# Side-chain replacements at the interface of a minibinder and a polyketide cyclase

The binder covers a largely hydrophobic surface on a polyketide cyclase from Pseudomonadota, where a helix lies beside strands and their adjoining loops. It is a 66-residue minibinder that meets this surface mainly with two helices and the segment between them. All structures and binding effects described here are computed predictions, not measurements.

Target sequence: MKHTTVIAAAPDVVFAYVADLRNERRWQPDIKALIPVTEGTFSRGSRFIEVRHSFGIRFRWEFEITNLNPGKGIHVISHGGRCPYHGSRIFSAVPGGTCVIEQGELQLPGVPQCSSPLITWLSQRSIRNAYARLKTLLEGGSRLT

Starting binder sequence: MKKKKQVLIVEYLYEYLKKEGFNPPPPVKEKDENGDIVYEGSSEEDLEELAKFLKDEMGIDFSKLN

This is the structural model for those sequences.
Amino acid sequence: MKHTTVIAAAPDVVFAYVADLRNERRWQPDIKALIPVTEGTFSRGSRFIEVRHSFGIRFRWEFEITNLNPGKGIHVISHGGRCPYHGSRIFSAVPGGTCVIEQGELQLPGVPQCSSPLITWLSQRSIRNAYARLKTLLEGGSRLT
Amino acid sequence: MKKKKQVLIVEYLYEYLKKEGFNPPPPVKEKDENGDIVYEGSSEEDLEELAKFLKDEMGIDFSKLN
Repeated sequence: MKHTTVIAAAPDVVFAYVADLRNERRWQPDIKALIPVTEGTFSRGSRFIEVRHSFGIRFRWEFEITNLNPGKGIHVISHGGRCPYHGSRIFSAVPGGTCVIEQGELQLPGVPQCSSPLITWLSQRSIRNAYARLKTLLEGGSRLT
Repeated sequence: MKKKKQVLIVEYLYEYLKKEGFNPPPPVKEKDENGDIVYEGSSEEDLEELAKFLKDEMGIDFSKLN
């Protein structure tokens, strides 16, 4: 899946907020727990458990940050499960603020596709709602800065 | 939406996810201030959206099942 959002805030502000995964639950309300597995700050090699609640169902993921490029991007993979997840958040300056592109795929090269219409809809809905909230949060303070 | 229909929709989603290999724990039911069943992490509006998607895009309509 892929989602694009333009946020009326400076790229360094948007990146810093999103890269601090302690903020994740503030803009992704489906996330009920984000539990560090590794010690230290969120950086390349950090692993964490994400628990989501949606439709009475509890989804559990273990993720690892594979790259954190300041001001530019955040990349993750999942561990375990049938179909590995690969995700990215890419940040760029545009007229009017910051363009954030989120992409995610549930497979590795040479592994069968695990996506379905229902899984795709759930993912797209979740990400759309999350970025709408992020936009509101970050734009709500922009006139004060 | 009737509470019976909501249960069927959530159970369909749960079984679907199991078939796709996600193996989640069984759905968690809660009760609101009126004693009505609600599902953790979703509102009645969320369930209506899911029901609409299942009907419109997948041809699955729980109103026809009873």

Each candidate is made from the best design so far, called the parent, and is compared with it. Target residues are always identified as such; all others belong to the binder.

## 1. P24→I/F53→H

In models of the complex, P24→I/F53→H binds about as favorably as the parent. In the loop after the first helix, I24 keeps proline's contact with target I57 and adds target F59. On the second helix, H53 retains target W121 but gives up target P117 and L118. A gain may offset a loss, and the parent stays.

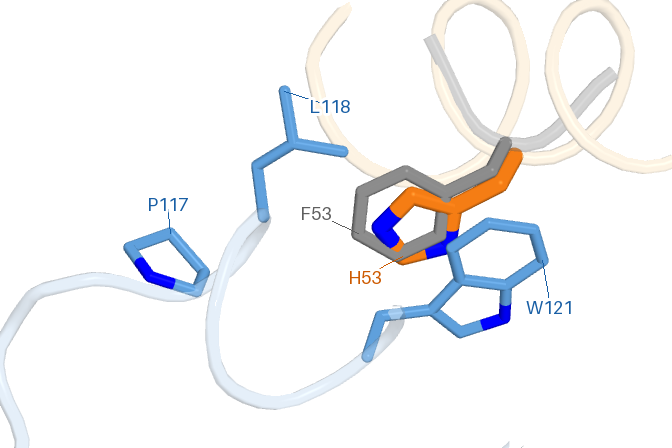
F53→H beside target P117, L118 and W121, with the old side chain gray, the new one orange and target residues blue. Dashes in these pictures mark polar contacts in a single prediction; the text follows the consensus of the predictions, so the two can differ.

## 2. Y16→F/S42→L/F53→Y

Carrying Y16→F/S42→L/F53→Y, the binder is predicted to engage the target less readily. F16, on the first helix, lacks tyrosine's hydrogen bond to target S116, while loop residue 42 still touches target F55. Y53 bonds to the backbone of target P117 but leaves target L118. The binder also shifts, breaking the backbone bond between V28 and target G56. No single replacement can be blamed, and none is kept.

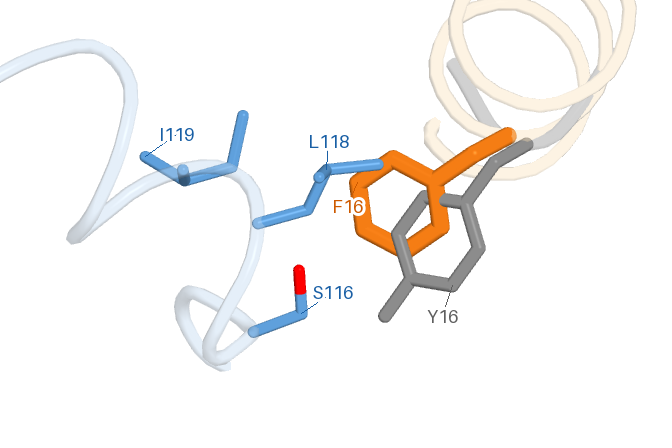
Y16→F near target S116, L118 and I119, with the old binder laid onto the new pose.

## 3. E20→F/P24→V

Given E20→F/P24→V, the binder is predicted to bind better. E20, on the first helix, offers only a backbone hydrogen bond to target R82, whereas F20 rests against target L108, V111, S116 and I119. V24 adds target F59, and the intervening F22 gains target F59 and L106. Broader burial of nonpolar surface plausibly explains the pair's advantage, and this candidate becomes the parent.

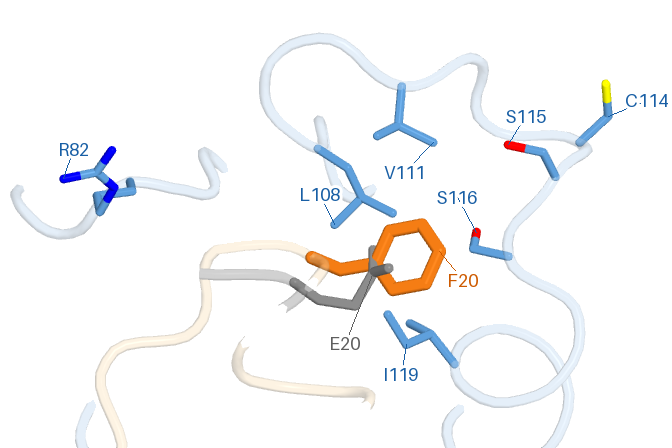
E20→F among target R82, L108, V111, S116 and I119.

## 4. Y12→L/L50→A

Where Y12→L/L50→A is made, predicted affinity falls sharply. On the first helix, L12 loses tyrosine's contact with target L118. On the second, A50 still meets target F55 but no longer reaches target W121. A methyl group probably leaves a gap between these rings, although either replacement could contribute. Both are discarded.

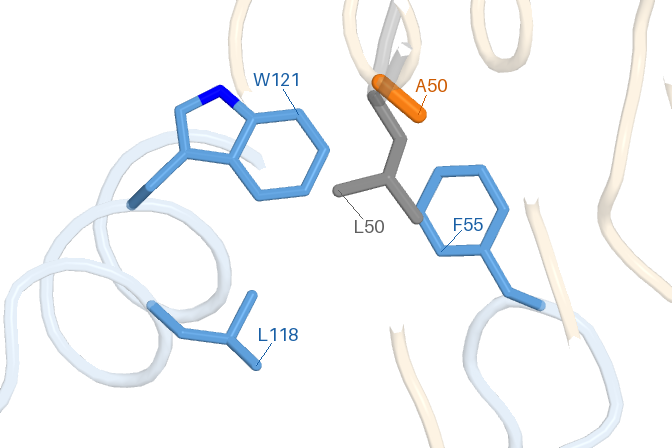
L50→A beside target F55, L118 and W121.

## 5. Y16→L/E49→D

With Y16→L/E49→D, the binder is expected to rank below the parent, which is retained. In that parent, Y16 lies against target L118 and I119 and hydrogen-bonds to the backbone of the former; leucine keeps only the packing against target L118. On the second helix, the shorter D49 stays beside target W121 but loses the salt bridge to target R125. This comparison alone cannot separate the losses.

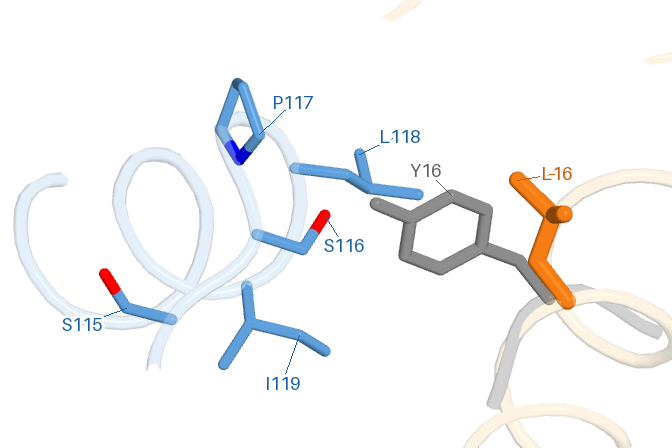
Y16→L beside target residues S115 through I119.

## 6. L17→F/L47→F

In the modelled complex, L17→F/L47→F binds about as well as the parent. F17, on the first helix, preserves contacts with target I57, F59 and I119 and adds target L122. F47, on the second, meets target F55 as leucine does. Both sites appear to accept a ring, but the hydrogen bonds from V28 to target G56 and from E40 to target H53 disappear. The parent is unchanged.

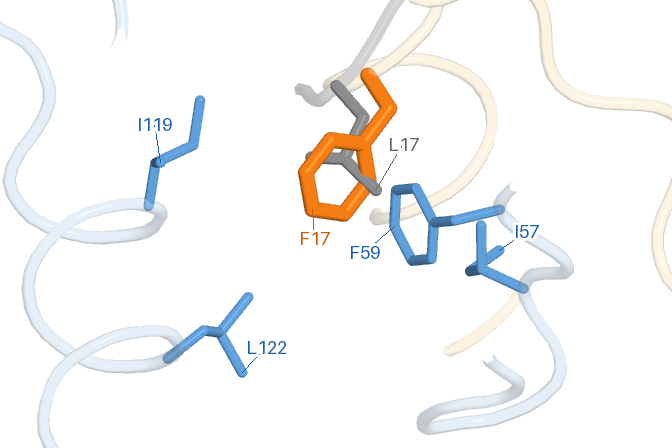
L17→F among target I57, F59, I119 and L122.

## 7. L17→Q/V24→A

Bearing L17→Q/V24→A, the binder is expected to bind less readily. Polar Q17 keeps target F59 but loses target I57 and I119, and the small A24 only grazes the strand that valine covers. Both replacements thin the hydrophobic cover over target I57, a likely reason for the decline, and neither is carried forward.

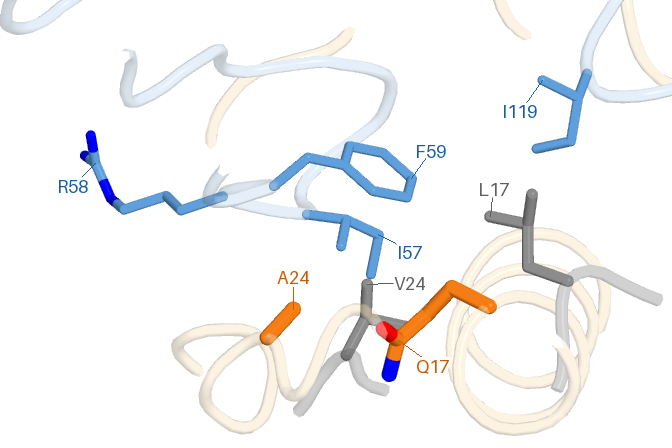
L17→Q/V24→A near target I57, R58, F59 and I119.

## 8. Y16→L/F20→Y

If given Y16→L/F20→Y, the binder is predicted to bind worse. L16 again forfeits target I119 and the hydrogen bond to target L118. Y20 brings a hydroxyl into a mostly nonpolar patch and loses target L108. A second decline with L16 casts suspicion on it, leaving the separate effect of Y20 unknown. The parent stands.

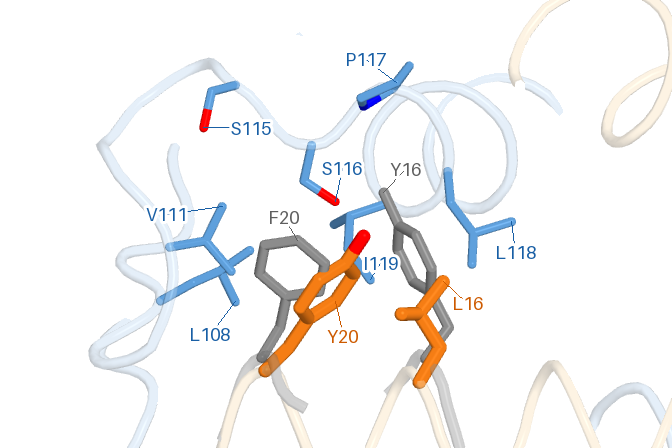
Y16→L/F20→Y near target L108, V111, S116, L118 and I119.

## 9. V28→P/G41→L

Where V28→P/G41→L is introduced into the loops, computed affinity slips. Proline has no amide hydrogen to donate, which may explain why P28 loses valine's backbone bond to target G56; it also withdraws from target R58. L41 settles against target H53, which glycine only brushes, but that contact does not appear to compensate. The pair is dropped.

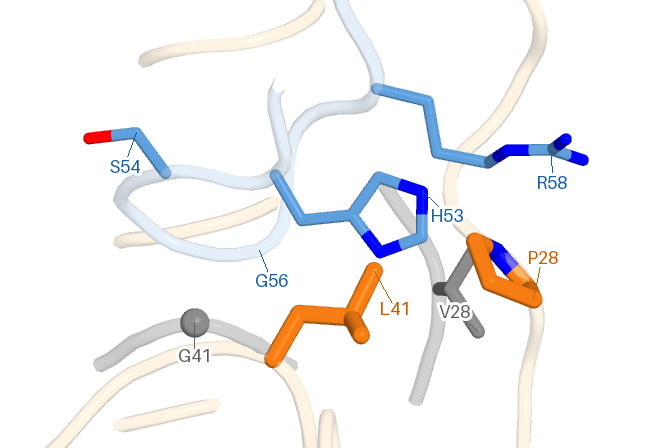
V28→P/G41→L beside target H53, S54, G56 and R58.

## 10. G41→N/S42→I

With G41→N/S42→I, the candidate is expected to rank below the parent and is set aside. N41 finds no lasting partner. I42 touches target F55 and G56 but lacks serine's hydrogen bond to the backbone of target F55. V28 and Y39 both lose their hold on target G56, suggesting that added bulk disturbs the fit around this target loop.

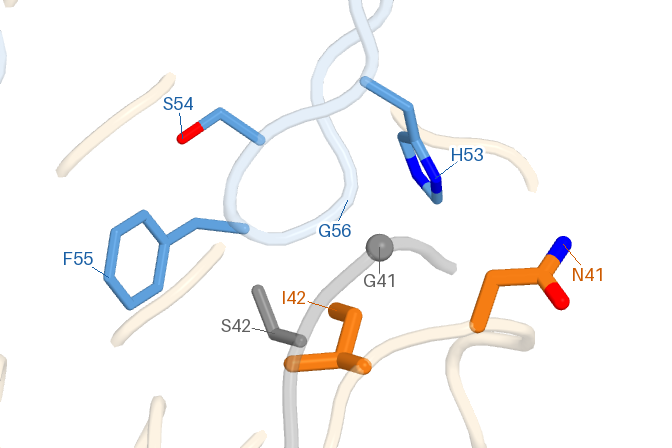
G41→N/S42→I beside target H53, S54, F55 and G56.

## 11. Y16→W/L50→A

In the computed complex, Y16→W/L50→A binds far less favorably than the parent, which remains in place. W16 extends to target V111 and S115 but loses the hydrogen bond to target L118, while L17 and F20 lose target I119. A50 here touches both target F55 and W121, so its contacts do not explain the decline. Still, both candidates containing A50 fare very poorly, which suggests that leucine's volume matters.

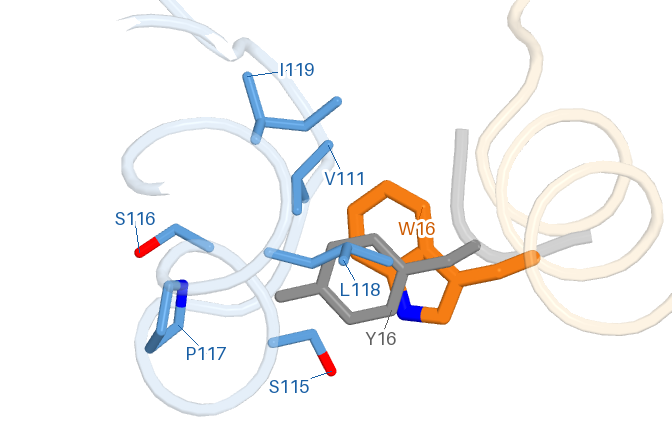
Y16→W among target V111, S115, L118 and I119.

## 12. S42→F/F53→I

Carrying S42→F/F53→I, the binder is predicted to bind far less readily. F42 loses serine's interactions with target F55 and makes no stable substitute, while I53 retains target P117 and W121 without target L118. The binder moves, separating L13 from target F55 and L17 from target F59. A ring may be too large for position 42, though I53 could share responsibility. Neither is kept.

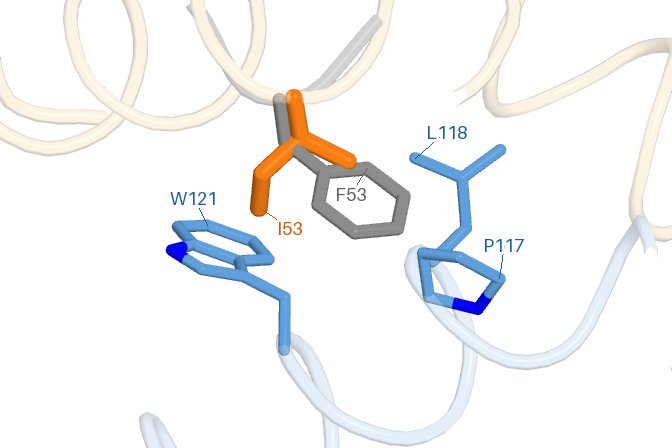
F53→I near target P117, L118 and W121, with the old binder laid onto the new pose.

## 13. Y16→F/E49→D

Given Y16→F/E49→D, the binder is expected to bind much as before, and the parent stays. F16 loses the hydrogen bond but still covers target L118 and I119, and D49 this time keeps the salt bridge to target R125. Candidate 5 differs only in having leucine at position 16 and fares worse, so the aromatic ring appears more important than the hydroxyl.

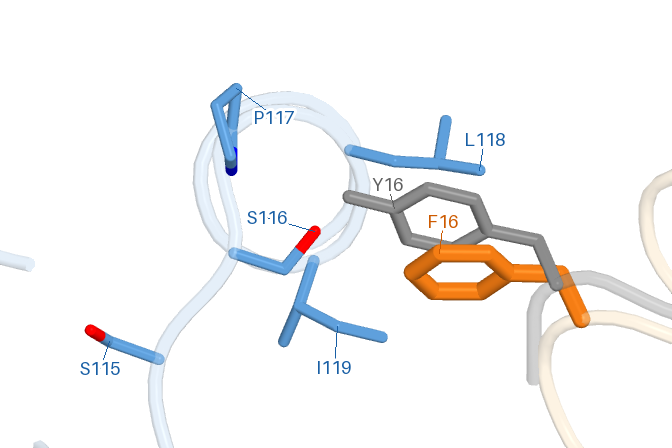
Y16→F beside target S116, L118 and I119.

## 14. K5→Q/S42→A

Where K5→Q/S42→A is made, predicted affinity climbs. Position 5, on the first helix, has no persistent target contact in either form. A42 gives up serine's hydrogen bond but still touches target F55, and neighboring G41 gains a backbone bond to that residue. A small side chain may let the backbones meet, consistent with the declines that accompany leucine, isoleucine and phenylalanine here. An indirect effect of Q5 remains possible, and both replacements enter the parent.

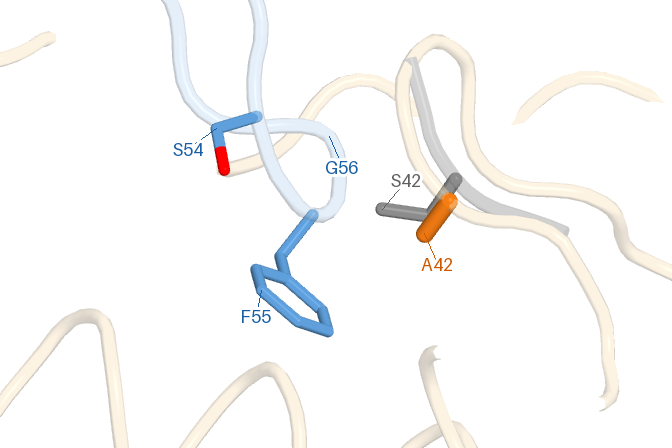
S42→A beside target S54, F55 and G56.

## 15. Q6→L/V28→I/L65→I

With Q6→L/V28→I/L65→I, the candidate is predicted to rank above the parent and succeeds it. Position 6 in the first helix and position 65 near the C terminus make no lasting target contact before or after. I28 stays against target R58 but loses the backbone bond to target G56. G41 now bonds to target G56, and the backbone of P26 to target R58. This rearrangement may underlie the gain, but the contacts do not single out a replacement.

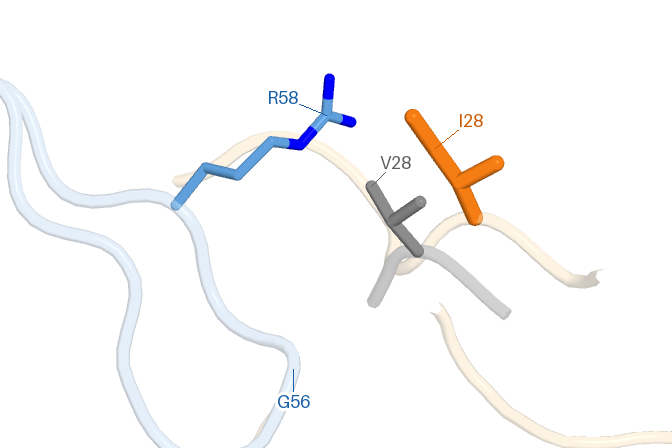
V28→I beside target G56 and R58.

## 16. L17→E/M58→L

When modelled with the target, L17→E/M58→L binds far less favorably and is discarded. The binder cannot be placed reliably, so its new contacts are unknown. In the parent, L17 covers target I57 and F59, and M58 on the second helix covers target P117 and L118. The cost of burying a charge at position 17 is the likelier cause, although the milder M58→L is not tested alone.

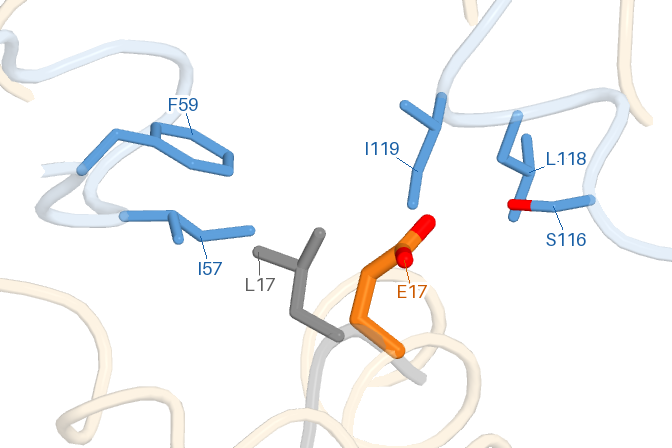
L17→E with target I57, F59, S116, L118 and I119.

## 17. P25→K/P26→Y/E49→Q

Bearing P25→K/P26→Y/E49→Q, the binder is expected to bind about as before. In the loop, K25 gains a backbone bond to target R58 but brings a like charge close to it, while Y26 loses proline's bond to the same arginine. Neutral Q49 keeps target W121 without the salt bridge to target R125. These effects may be small or may cancel, and the parent is retained.

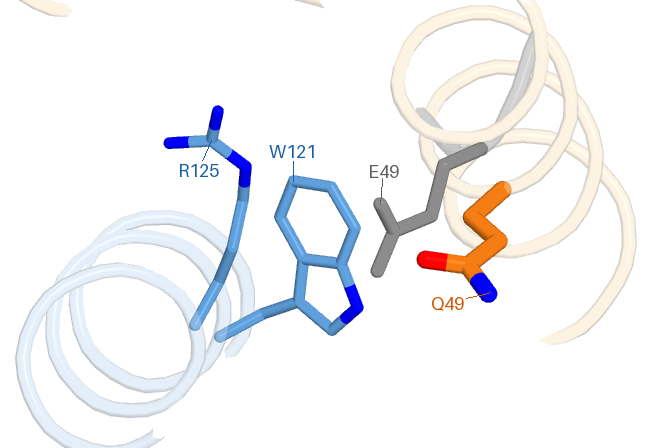
E49→Q beside target W121 and R125.

## The final design and what the target favors

Candidate 15 is the best design overall. It carries K5→Q/Q6→L/E20→F/P24→V/V28→I/S42→A/L65→I, has a confidently modelled interface, and is predicted to bind far better than the starting design.

Final binder sequence: MKKKQLVLIVEYLYEYLKKFGFNVPPPIKEKDENGDIVYEGASEEDLEELAKFLKDEMGIDFSKIN

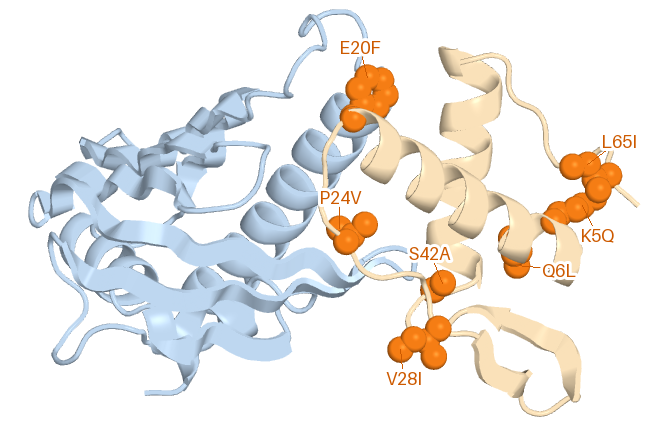
The whole final complex, with the target pale blue, the binder pale orange and side chains that differ from the start as orange spheres.

The predictions favor continuous hydrophobic cover from the target's strands to its helix, although replacements are made in groups and most single-position preferences are inferred. L13, L17 and V24 cover the stretch containing target F55, I57 and F59. Position 17 accepts leucine or phenylalanine, whereas candidates with a polar or charged residue there decline. Position 16 favors tyrosine or phenylalanine against target L118 and I119, and the rings of F20 and F22 extend the cover toward target V111, L108 and L106.

On the second helix, the models favor a full-sized leucine at position 50, against target F55 and W121. F53, L54 and M58 surround target L118, a contact lost by every alternative tried at position 53. D46 and E49 pair with target R125, though the charge at position 49 appears dispensable in at least one combination.

Beside target F55 and G56, the predictions favor small residues that permit backbone hydrogen bonds, namely glycine at 41 and alanine at 42, with a branched hydrophobic residue at 28 against target R58. The features to avoid are those that accompany predicted losses: bulk at 41 or 42, proline at 28, leucine at 16, polarity at 17, and truncation to alanine at 24 or 50.